The starting design is a 77-residue helical minibinder against RaiA, a ribosome-associated translation inhibitor from the Parcubacteria group.

Target sequence, possibly one domain of the protein: MRTSIKTTRLILTSAISDYIDKKITDIEKFVDKEDQSAAVHVEIEKTTAHHHAGDIFRAEINLHIAGKDFRAEATKEDLYAALDEIKDEIIRELSSHKTKKQTLIKKGGRLIKSRLRGLSQE

Starting binder: MTLDEAFQRLYDEFGFSPERRARAQRLFDEGVRNGGYTDRDKDRDAWYMVDRYAMTGLITRAQAREALAFARRLLAQ

The two are predicted to dock like this:
Amino acid sequence: MRTSIKTTRLILTSAISDYIDKKITDIEKFVDKEDQSAAVHVEIEKTTAHHHAGDIFRAEINLHIAGKDFRAEATKEDLYAALDEIKDEIIRELSSHKTKKQTLIKKGGRLIKSRLRGLSQE
Amino acid sequence: MTLDEAFQRLYDEFGFSPERRARAQRLFDEGVRNGGYTDRDKDRDAWYMVDRYAMTGLITRAQAREALAFARRLLAQ
Repeated sequence: MRTSIKTTRLILTSAISDYIDKKITDIEKFVDKEDQSAAVHVEIEKTTAHHHAGDIFRAEINLHIAGKDFRAEATKEDLYAALDEIKDEIIRELSSHKTKKQTLIKKGGRLIKSRLRGLSQE
Repeated sequence: MTLDEAFQRLYDEFGFSPERRARAQRLFDEGVRNGGYTDRDKDRDAWYMVDRYAMTGLITRAQAREALAFARRLLAQ
């Protein structure tokens, strides 16, 4: 998957870059490996608009897969927390698409409900 | 040595106050919870954690280099 990172008012350390790549790898699990148009763009930014005691960081992700666009944004006092949140939100959006398909199959007839109940049985 | 044990030693070595240690521990626990730190690649996890501490002001950028070297030395044992 093609990736790009834009930074504003912060230094992109190799640790941050590698952490972003790790989050992108988590997202790639939801991407068809043969989708050559798949692309992700990450923006990270340091802002100081509201707090002179500490910095505030914004992370944004734009994902293009299978002809669809997904976007998430988070603003936190910790850039790593912001990166975690945008990754979780994107994955939640992608998972919602899969769950939505499963829900539609259920509405159209019997689905594999017994298998799902078996997995959630304690 | 686990990553958590190495960072406990790091807090002692760098003289973290109880408040700073508590904040550092919350960041560490959040990283573990979110799947960012798995103990499978402790060297890489330490690198992320130290950078996170430097960025949030728990340590200075100058201290980060020493902190990372310290943690990695412990983890290599």

The binder sits on the target mainly through helix 3. Its Arg44, Trp47 and Tyr48 meet the target helix around Ala15 and Asp18, while its Asp51 hydrogen-bonds to target Thr13 and Tyr80. Further along, binder Arg52 pairs with target Asp78, and binder Met55 lies against target Ile16, Phe57 and Leu79. Helix 2 adds Leu27 and Asn34, resting on target Asp78 and Asp84 respectively.

All structures and mutation effects here are computed, and none is measured. Every mutation is in the binder, and "the parent" means the best design so far.

## Variant 1: G35S/D43S

For G35S/D43S, predicted target affinity is similar to the parent's. Gly35, in binder helix 2, only grazes target Lys22. Serine gains a hydrogen bond to target Asp84, but binder Asn34 loses its contact with that residue, so the two may cancel. Binder position 43 stays off the target, and the parent is unchanged.

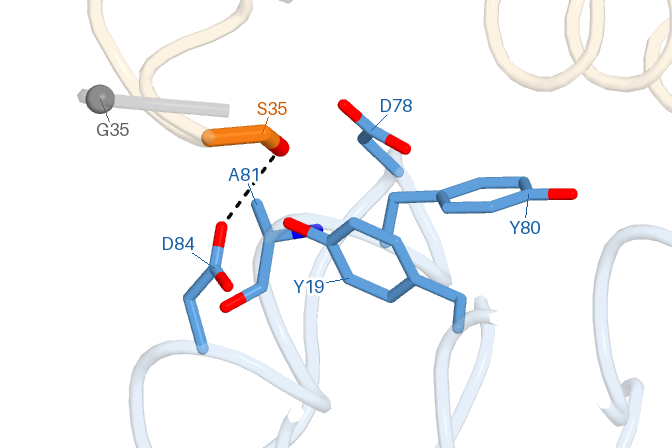
G35S near target Tyr19 and Asp84, with the old binder laid onto the new pose, the old side chain gray, the new one orange and target residues blue. Throughout, dashed lines are the polar contacts of just the one model drawn; the description keeps to bonds found in a majority of the models.

## Variant 2: G36E/M55N

The G36E/M55N variant's affinity is estimated to be far lower than the parent's, and no reliable pose emerges. Asparagine is a short, polar substitute for binder Met55, which covers hydrophobic target Ile16, Phe57 and Leu79. Glutamate also replaces a flexible loop glycine that brushes target Tyr19, Lys22 and Lys23. Either could be responsible.

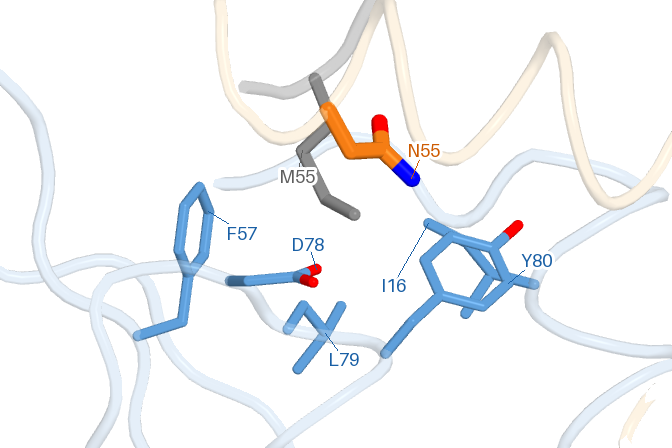
M55N laid onto the earlier pose, beside target Ile16, Phe57 and Leu79.

## Variant 3: N34R/Y48Q

Summary for N34R/Y48Q: a predicted setback, with an uncertain binding mode. In the parent, Asn34 touches target Asp84, and the Tyr48 ring lies against target Ala15, Asp18 and Tyr19. Losing that ring looks costly, but this pair cannot separate the two effects.

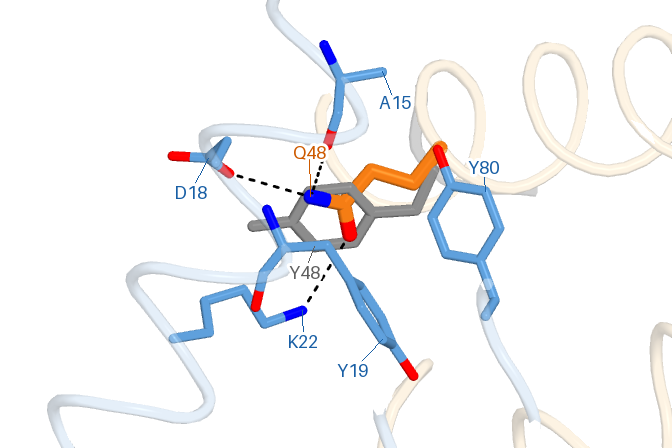
Y48Q with target Ala15, Asp18 and Tyr19.

## Variant 4: D51N

The way I see it, D51N is a large loss for predicted binding. Binder Asp51 hydrogen-bonds to target Thr13 and Tyr80, and the variant has no convincing pose. Asparagine is almost the same size, but drops the charge and swaps an acceptor oxygen for a donor group. I infer that these target residues favor a carboxylate.

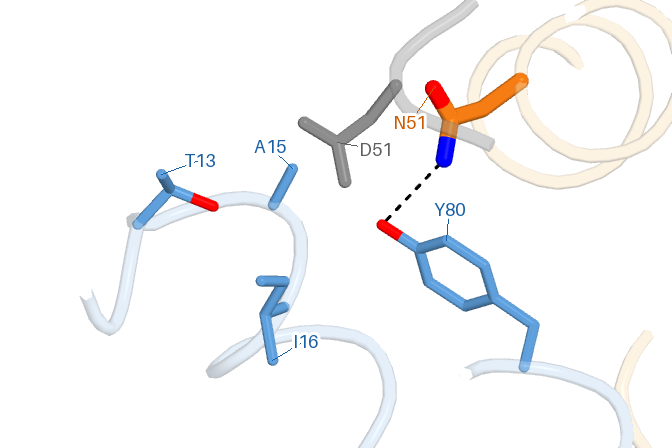
D51N with target Thr13, Ala15 and Tyr80.

## Variant 5: N34E

With N34E, modelled affinity falls far below the parent's, and the complex is poorly defined. Binder Asn34 rests against target Asp84, so glutamate would bring two negative charges together. Repulsion is the likely explanation.

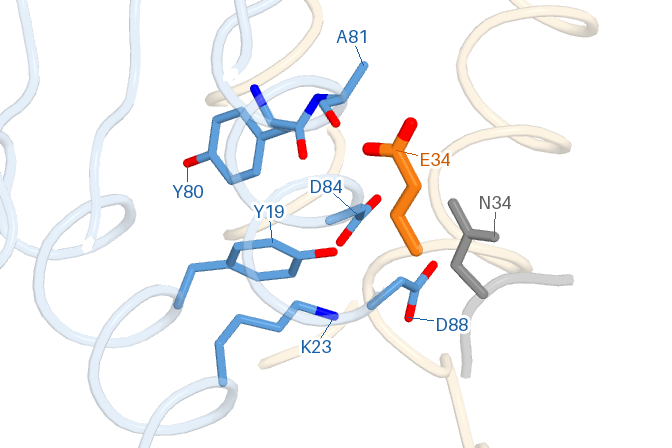
N34E laid onto the earlier pose, near target Asp84 and Asp88.

## Variant 6: Y48Q

The Y48Q variant's affinity is estimated to be lower than the parent's. Glutamine keeps the hydrogen bond to target Asp18 and adds one to target Lys22, yet no longer packs against target Ala15 or Asp18. Binder Asp51 also loses its bond to target Thr13 and its packing on target Tyr80. The ring seems to help seat this part of helix 3, and its removal could account for the N34R/Y48Q result.

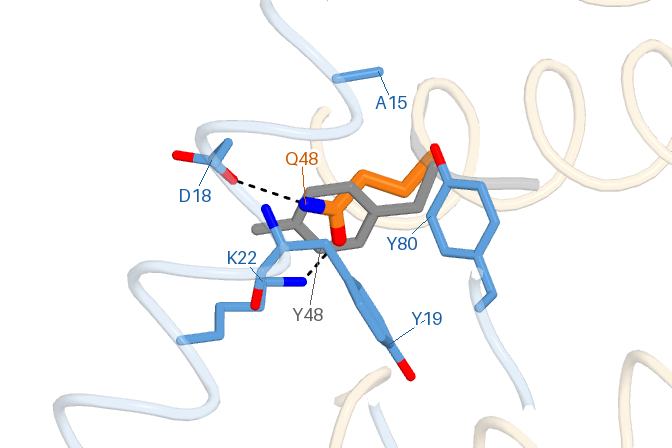
Y48Q among target Ala15, Asp18, Tyr19 and Lys22.

## Variant 7: D4R/M49E

Summary for D4R/M49E: a large predicted improvement, making this the new parent. Neither binder position, 4 in helix 1 or 49 in helix 3, touches the target consistently before or after. Binder Glu30 no longer sits close to the like-charged target Asp78, but the contacts don't really explain a gain this size. Neither mutation can take the credit alone.

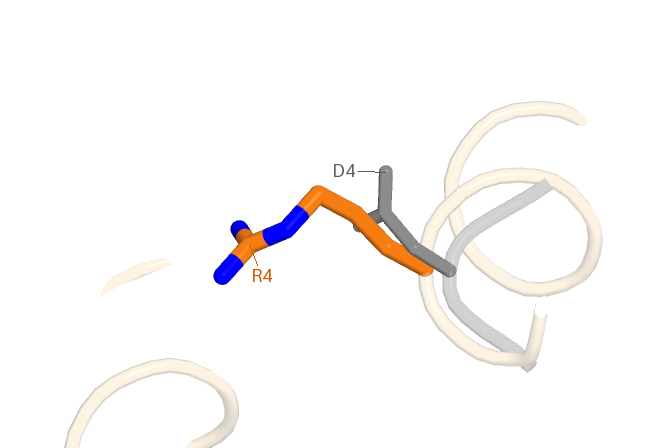
D4R, with no target residue close enough to draw.

## Variant 8: L27F/N34R

As I read it, L27F/N34R is a non-event for predicted binding. Phenylalanine rests on target Asp78 just as binder Leu27 does, and binder Arg34 adds a salt bridge to target Asp84. Arginine appears to suit this acidic neighbor better than glutamate does, but the pair brings no clear gain and isn't kept.

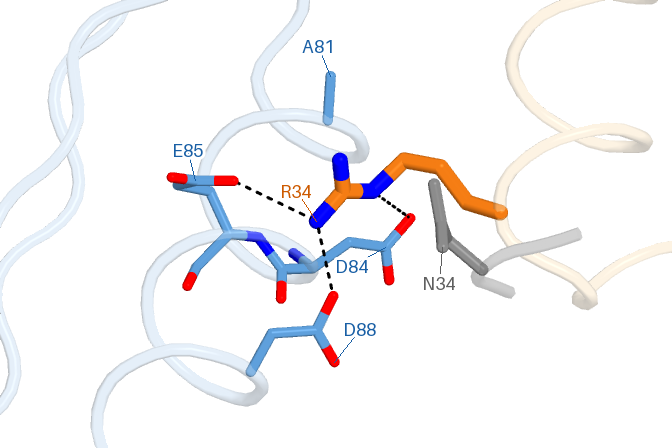
N34R near target Asp84, Glu85 and Asp88.

## Variant 9: G35S

For G35S, computed affinity is far lower than the parent's. Here the backbone of binder Gly35 hydrogen-bonds to target Lys22. Serine gives that up, bonding to target Tyr19 and Asp84 and packing on Tyr19 instead. The earlier G35S/D43S was neutral, but it included a second mutation and had no such backbone bond to lose. Glycine may matter once the backbone sits this close.

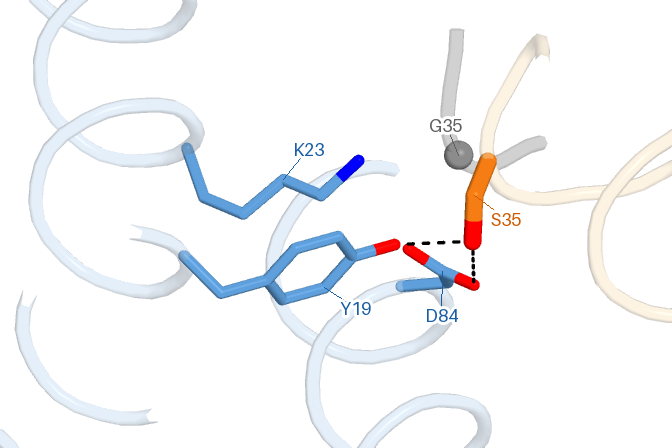
G35S with target Tyr19, Lys23 and Asp84.

## Variant 10: D51F/R52Y

The D51F/R52Y variant's affinity is estimated to be far below the parent's, with no dependable pose. Two aromatics replace the charged center of binder helix 3. Phenylalanine cannot reproduce the hydrogen bonds to target Thr13 and Tyr80, and tyrosine cannot form the salt bridge to target Asp78. Both losses may contribute.

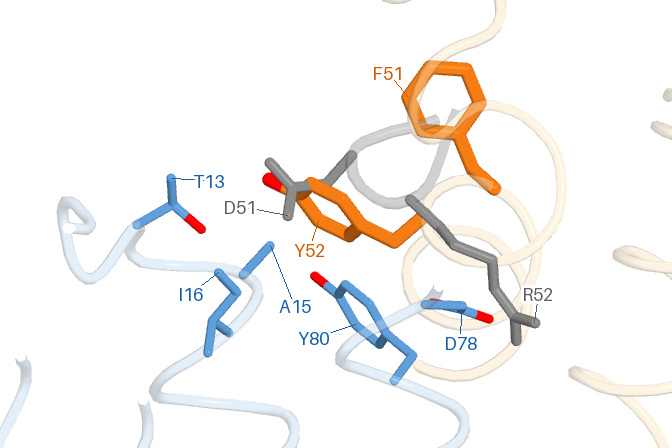
D51F and R52Y laid onto the earlier pose, near target Thr13, Asp78 and Tyr80.

## Variant 11: T56V

Summary for T56V: a predicted improvement, carried forward with D4R/M49E. In this parent, Thr56 only skims target Glu77, whereas valine packs against target Asp78. Trading a hydroxyl for a methyl keeps the shape and probably lets the end of helix 3 settle more snugly. Elsewhere, binder Gly35 gains a backbone bond to target Lys23, binder Asp45 pairs with target Lys22, and binder Tyr48 regains contact with target Ala15.

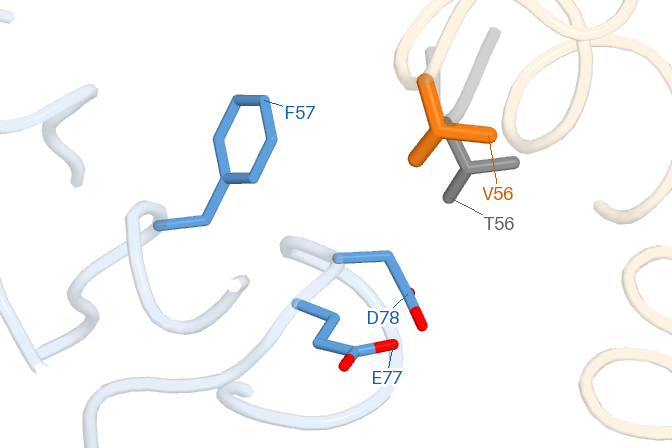
T56V beside target Phe57, Glu77 and Asp78.

## Variant 12: Y48F

To my eye, Y48F is a major loss for predicted binding. The ring still lies against target Ala15, Asp18, Tyr19, Lys22 and Tyr80, but the hydrogen bond to Asp18 goes with the hydroxyl. A new backbone bond from binder Gly35 to target Lys22 doesn't compensate. Taken with Y48Q, this suggests the position needs both ring and hydroxyl.

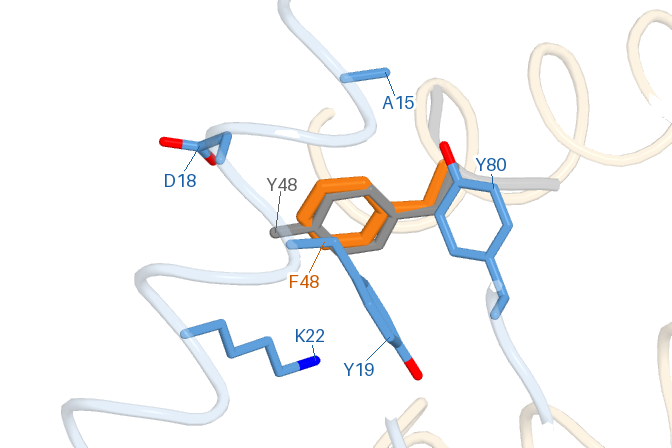
Y48F among target Asp18, Tyr19, Lys22 and Tyr80.

## Variant 13: M55G

With M55G, expected affinity is far lower than the parent's, and no trustworthy pose remains. Binder Met55 now lies against target Phe57, Asp78, Leu79 and Tyr80. Glycine would leave that patch uncovered and may loosen the helix. Together with G36E/M55N, this points to a need for a long hydrophobic side chain.

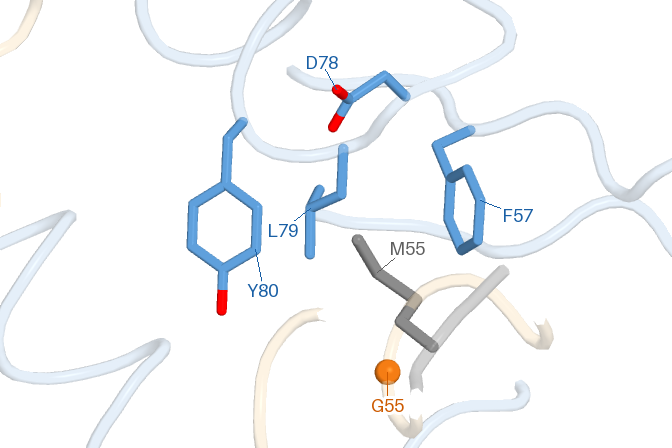
M55G with target Phe57, Leu79 and Tyr80.

## Variant 14: E30P

The E30P variant's affinity is estimated to be much lower than the parent's, and its placement is unresolved. In this parent, Glu30 touches target Ala81 and sits near acidic target Asp78 and Asp84, so removing its charge might seem attractive. Proline, however, lacks the backbone NH a helix relies on, and probably distorts helix 2. This says little about the charge itself.

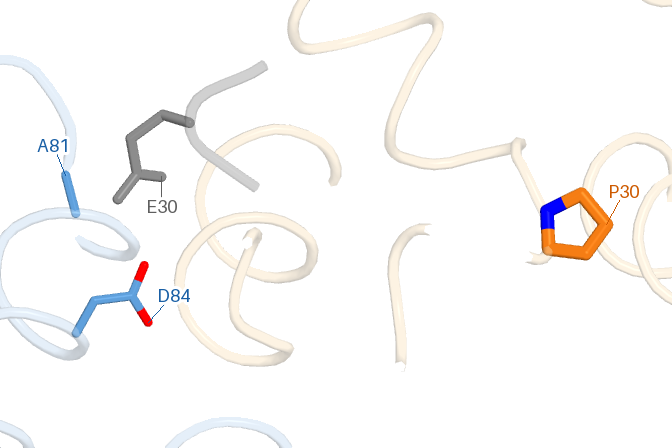
E30P laid onto the earlier pose, near target Ala81 and Asp84.

## Variant 15: G36Q/R44Q

Summary for G36Q/R44Q: a large predicted setback, without a credible pose. Glutamine cannot maintain the salt bridge from binder Arg44 to target Asp18. Binder Gly36 hardly contacts target Lys22, but may allow the loop to turn. Both pairs that replace this glycine fare badly, though neither isolates it.

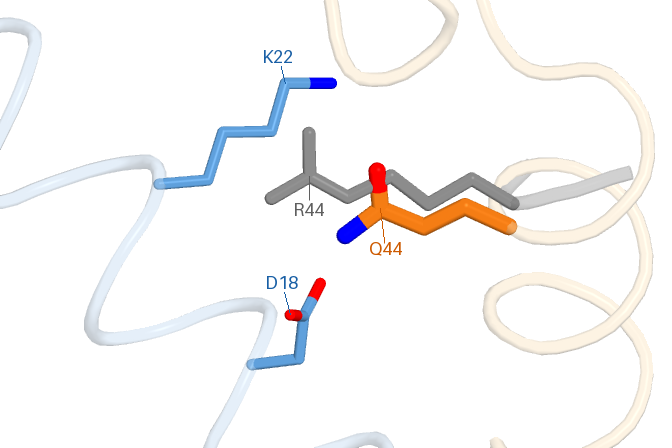
R44Q laid onto the earlier pose, near target Asp18 and Lys22.

## Variant 16: G35A/R44E

The way I see it, G35A/R44E is a heavy loss for predicted binding, and the pose is uncertain. Alanine adds a methyl where the backbone of binder Gly35 hydrogen-bonds to target Tyr19 and Lys23. Glutamate at binder position 44 would turn attraction to target Asp18 into repulsion. Either might be enough.

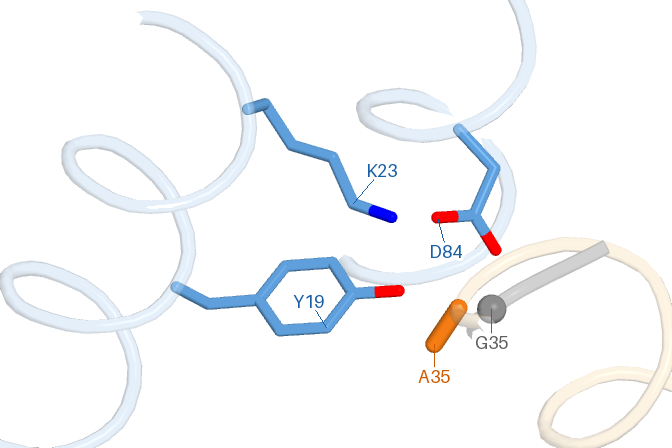
G35A laid onto the earlier pose, near target Tyr19, Lys23 and Asp84.

## Variant 17: R52N

For R52N, predicted affinity is far below the parent's, with no well-defined complex. Binder Arg52 lies along target Asp78 and Tyr80 and forms a salt bridge with Asp78. Asparagine has neither the reach nor the charge. Since tyrosine also fared badly here, albeit alongside D51F, a long, positive side chain seems preferred.

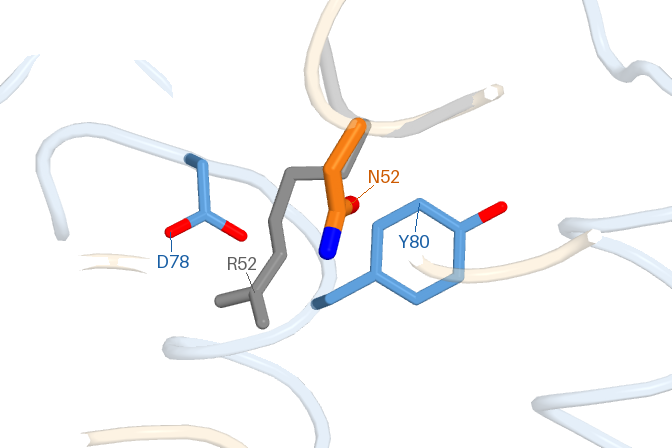
R52N laid onto the earlier pose, beside target Asp78 and Tyr80.

## Variant 18: D45E

The D45E variant's affinity is estimated to be close to the parent's, so the parent stays. Binder Asp45 forms a salt bridge with target Lys22, while the longer glutamate makes no lasting target contact. That bridge apparently contributes little, as is common for ion pairs exposed to water.

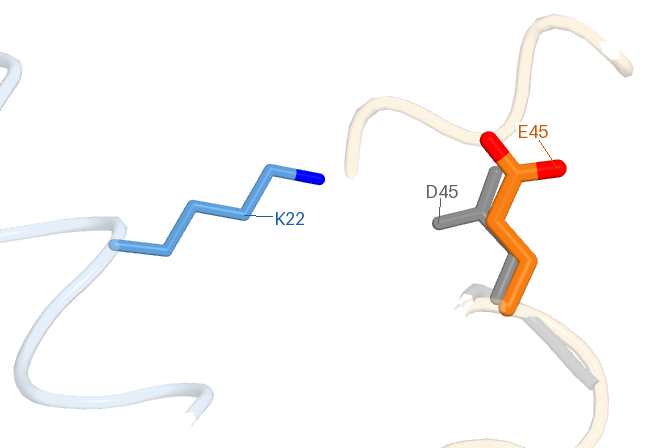
D45E near target Lys22.

## Variant 19: G35H/R61S

Summary for G35H/R61S: a large predicted setback. Histidine loses binder Gly35's backbone bonds to target Tyr19 and Lys23 and only brushes the surface. In helix 4, serine gives up binder Arg61's faint contact with target Thr13. Binder Asp45, Tyr48 and Met55 also lose contacts, and binder Arg44 moves near the like-charged target Lys22. I suspect histidine's bulk shifts the binder, though R61S cannot be ruled out.

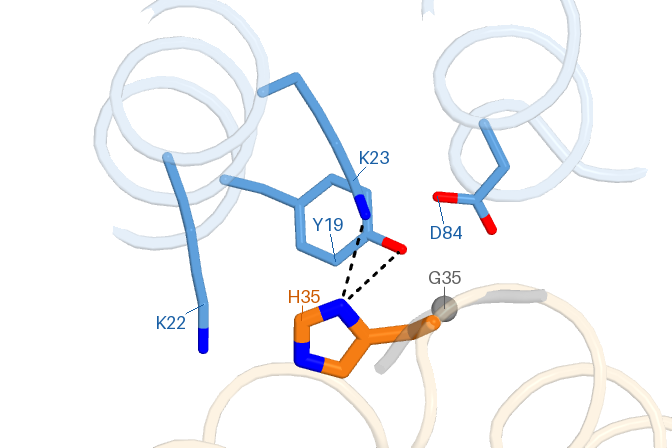
G35H near target Tyr19, Lys22, Lys23 and Asp84.

## What this target wants

The best design overall is D4R/M49E/T56V, with a confidently modelled interface and far better predicted binding than the start.

Final binder: MTLREAFQRLYDEFGFSPERRARAQRLFDEGVRNGGYTDRDKDRDAWYEVDRYAMVGLITRAQAREALAFARRLLAQ

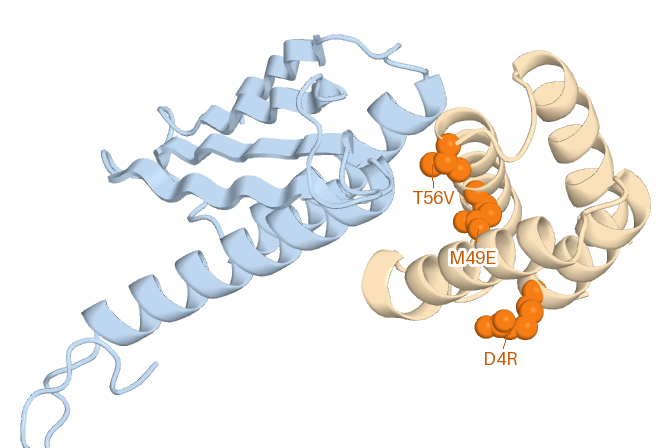
The whole final complex, with the target pale blue, the binder pale orange and the side chains that differ from the start as orange spheres.

The predictions favor an interface carried by binder helix 3. They call for tyrosine at 48, offering both a ring and a hydroxyl to target Asp18, and a carboxylate at 51 for target Thr13 and Tyr80. Position 52 favors arginine against target Asp78, position 55 a long hydrophobic side chain over target Phe57 and Leu79, and position 56 valine over threonine. Binder Arg44 looks worth keeping opposite target Asp18, although it was only changed in pairs. Binder Trp47 also contacts the target but is untested.

In helix 2, the predictions favor glycine at 35 where the backbone reaches the target, and a neutral or positive residue at 34. Away from the interface, they favor Arg4 and Glu49 together, for reasons that remain unclear. The things to avoid are an acid at 34 facing target Asp84, proline within helix 2, and seemingly conservative swaps such as Y48F or D51N that disturb the central hydrogen bonds.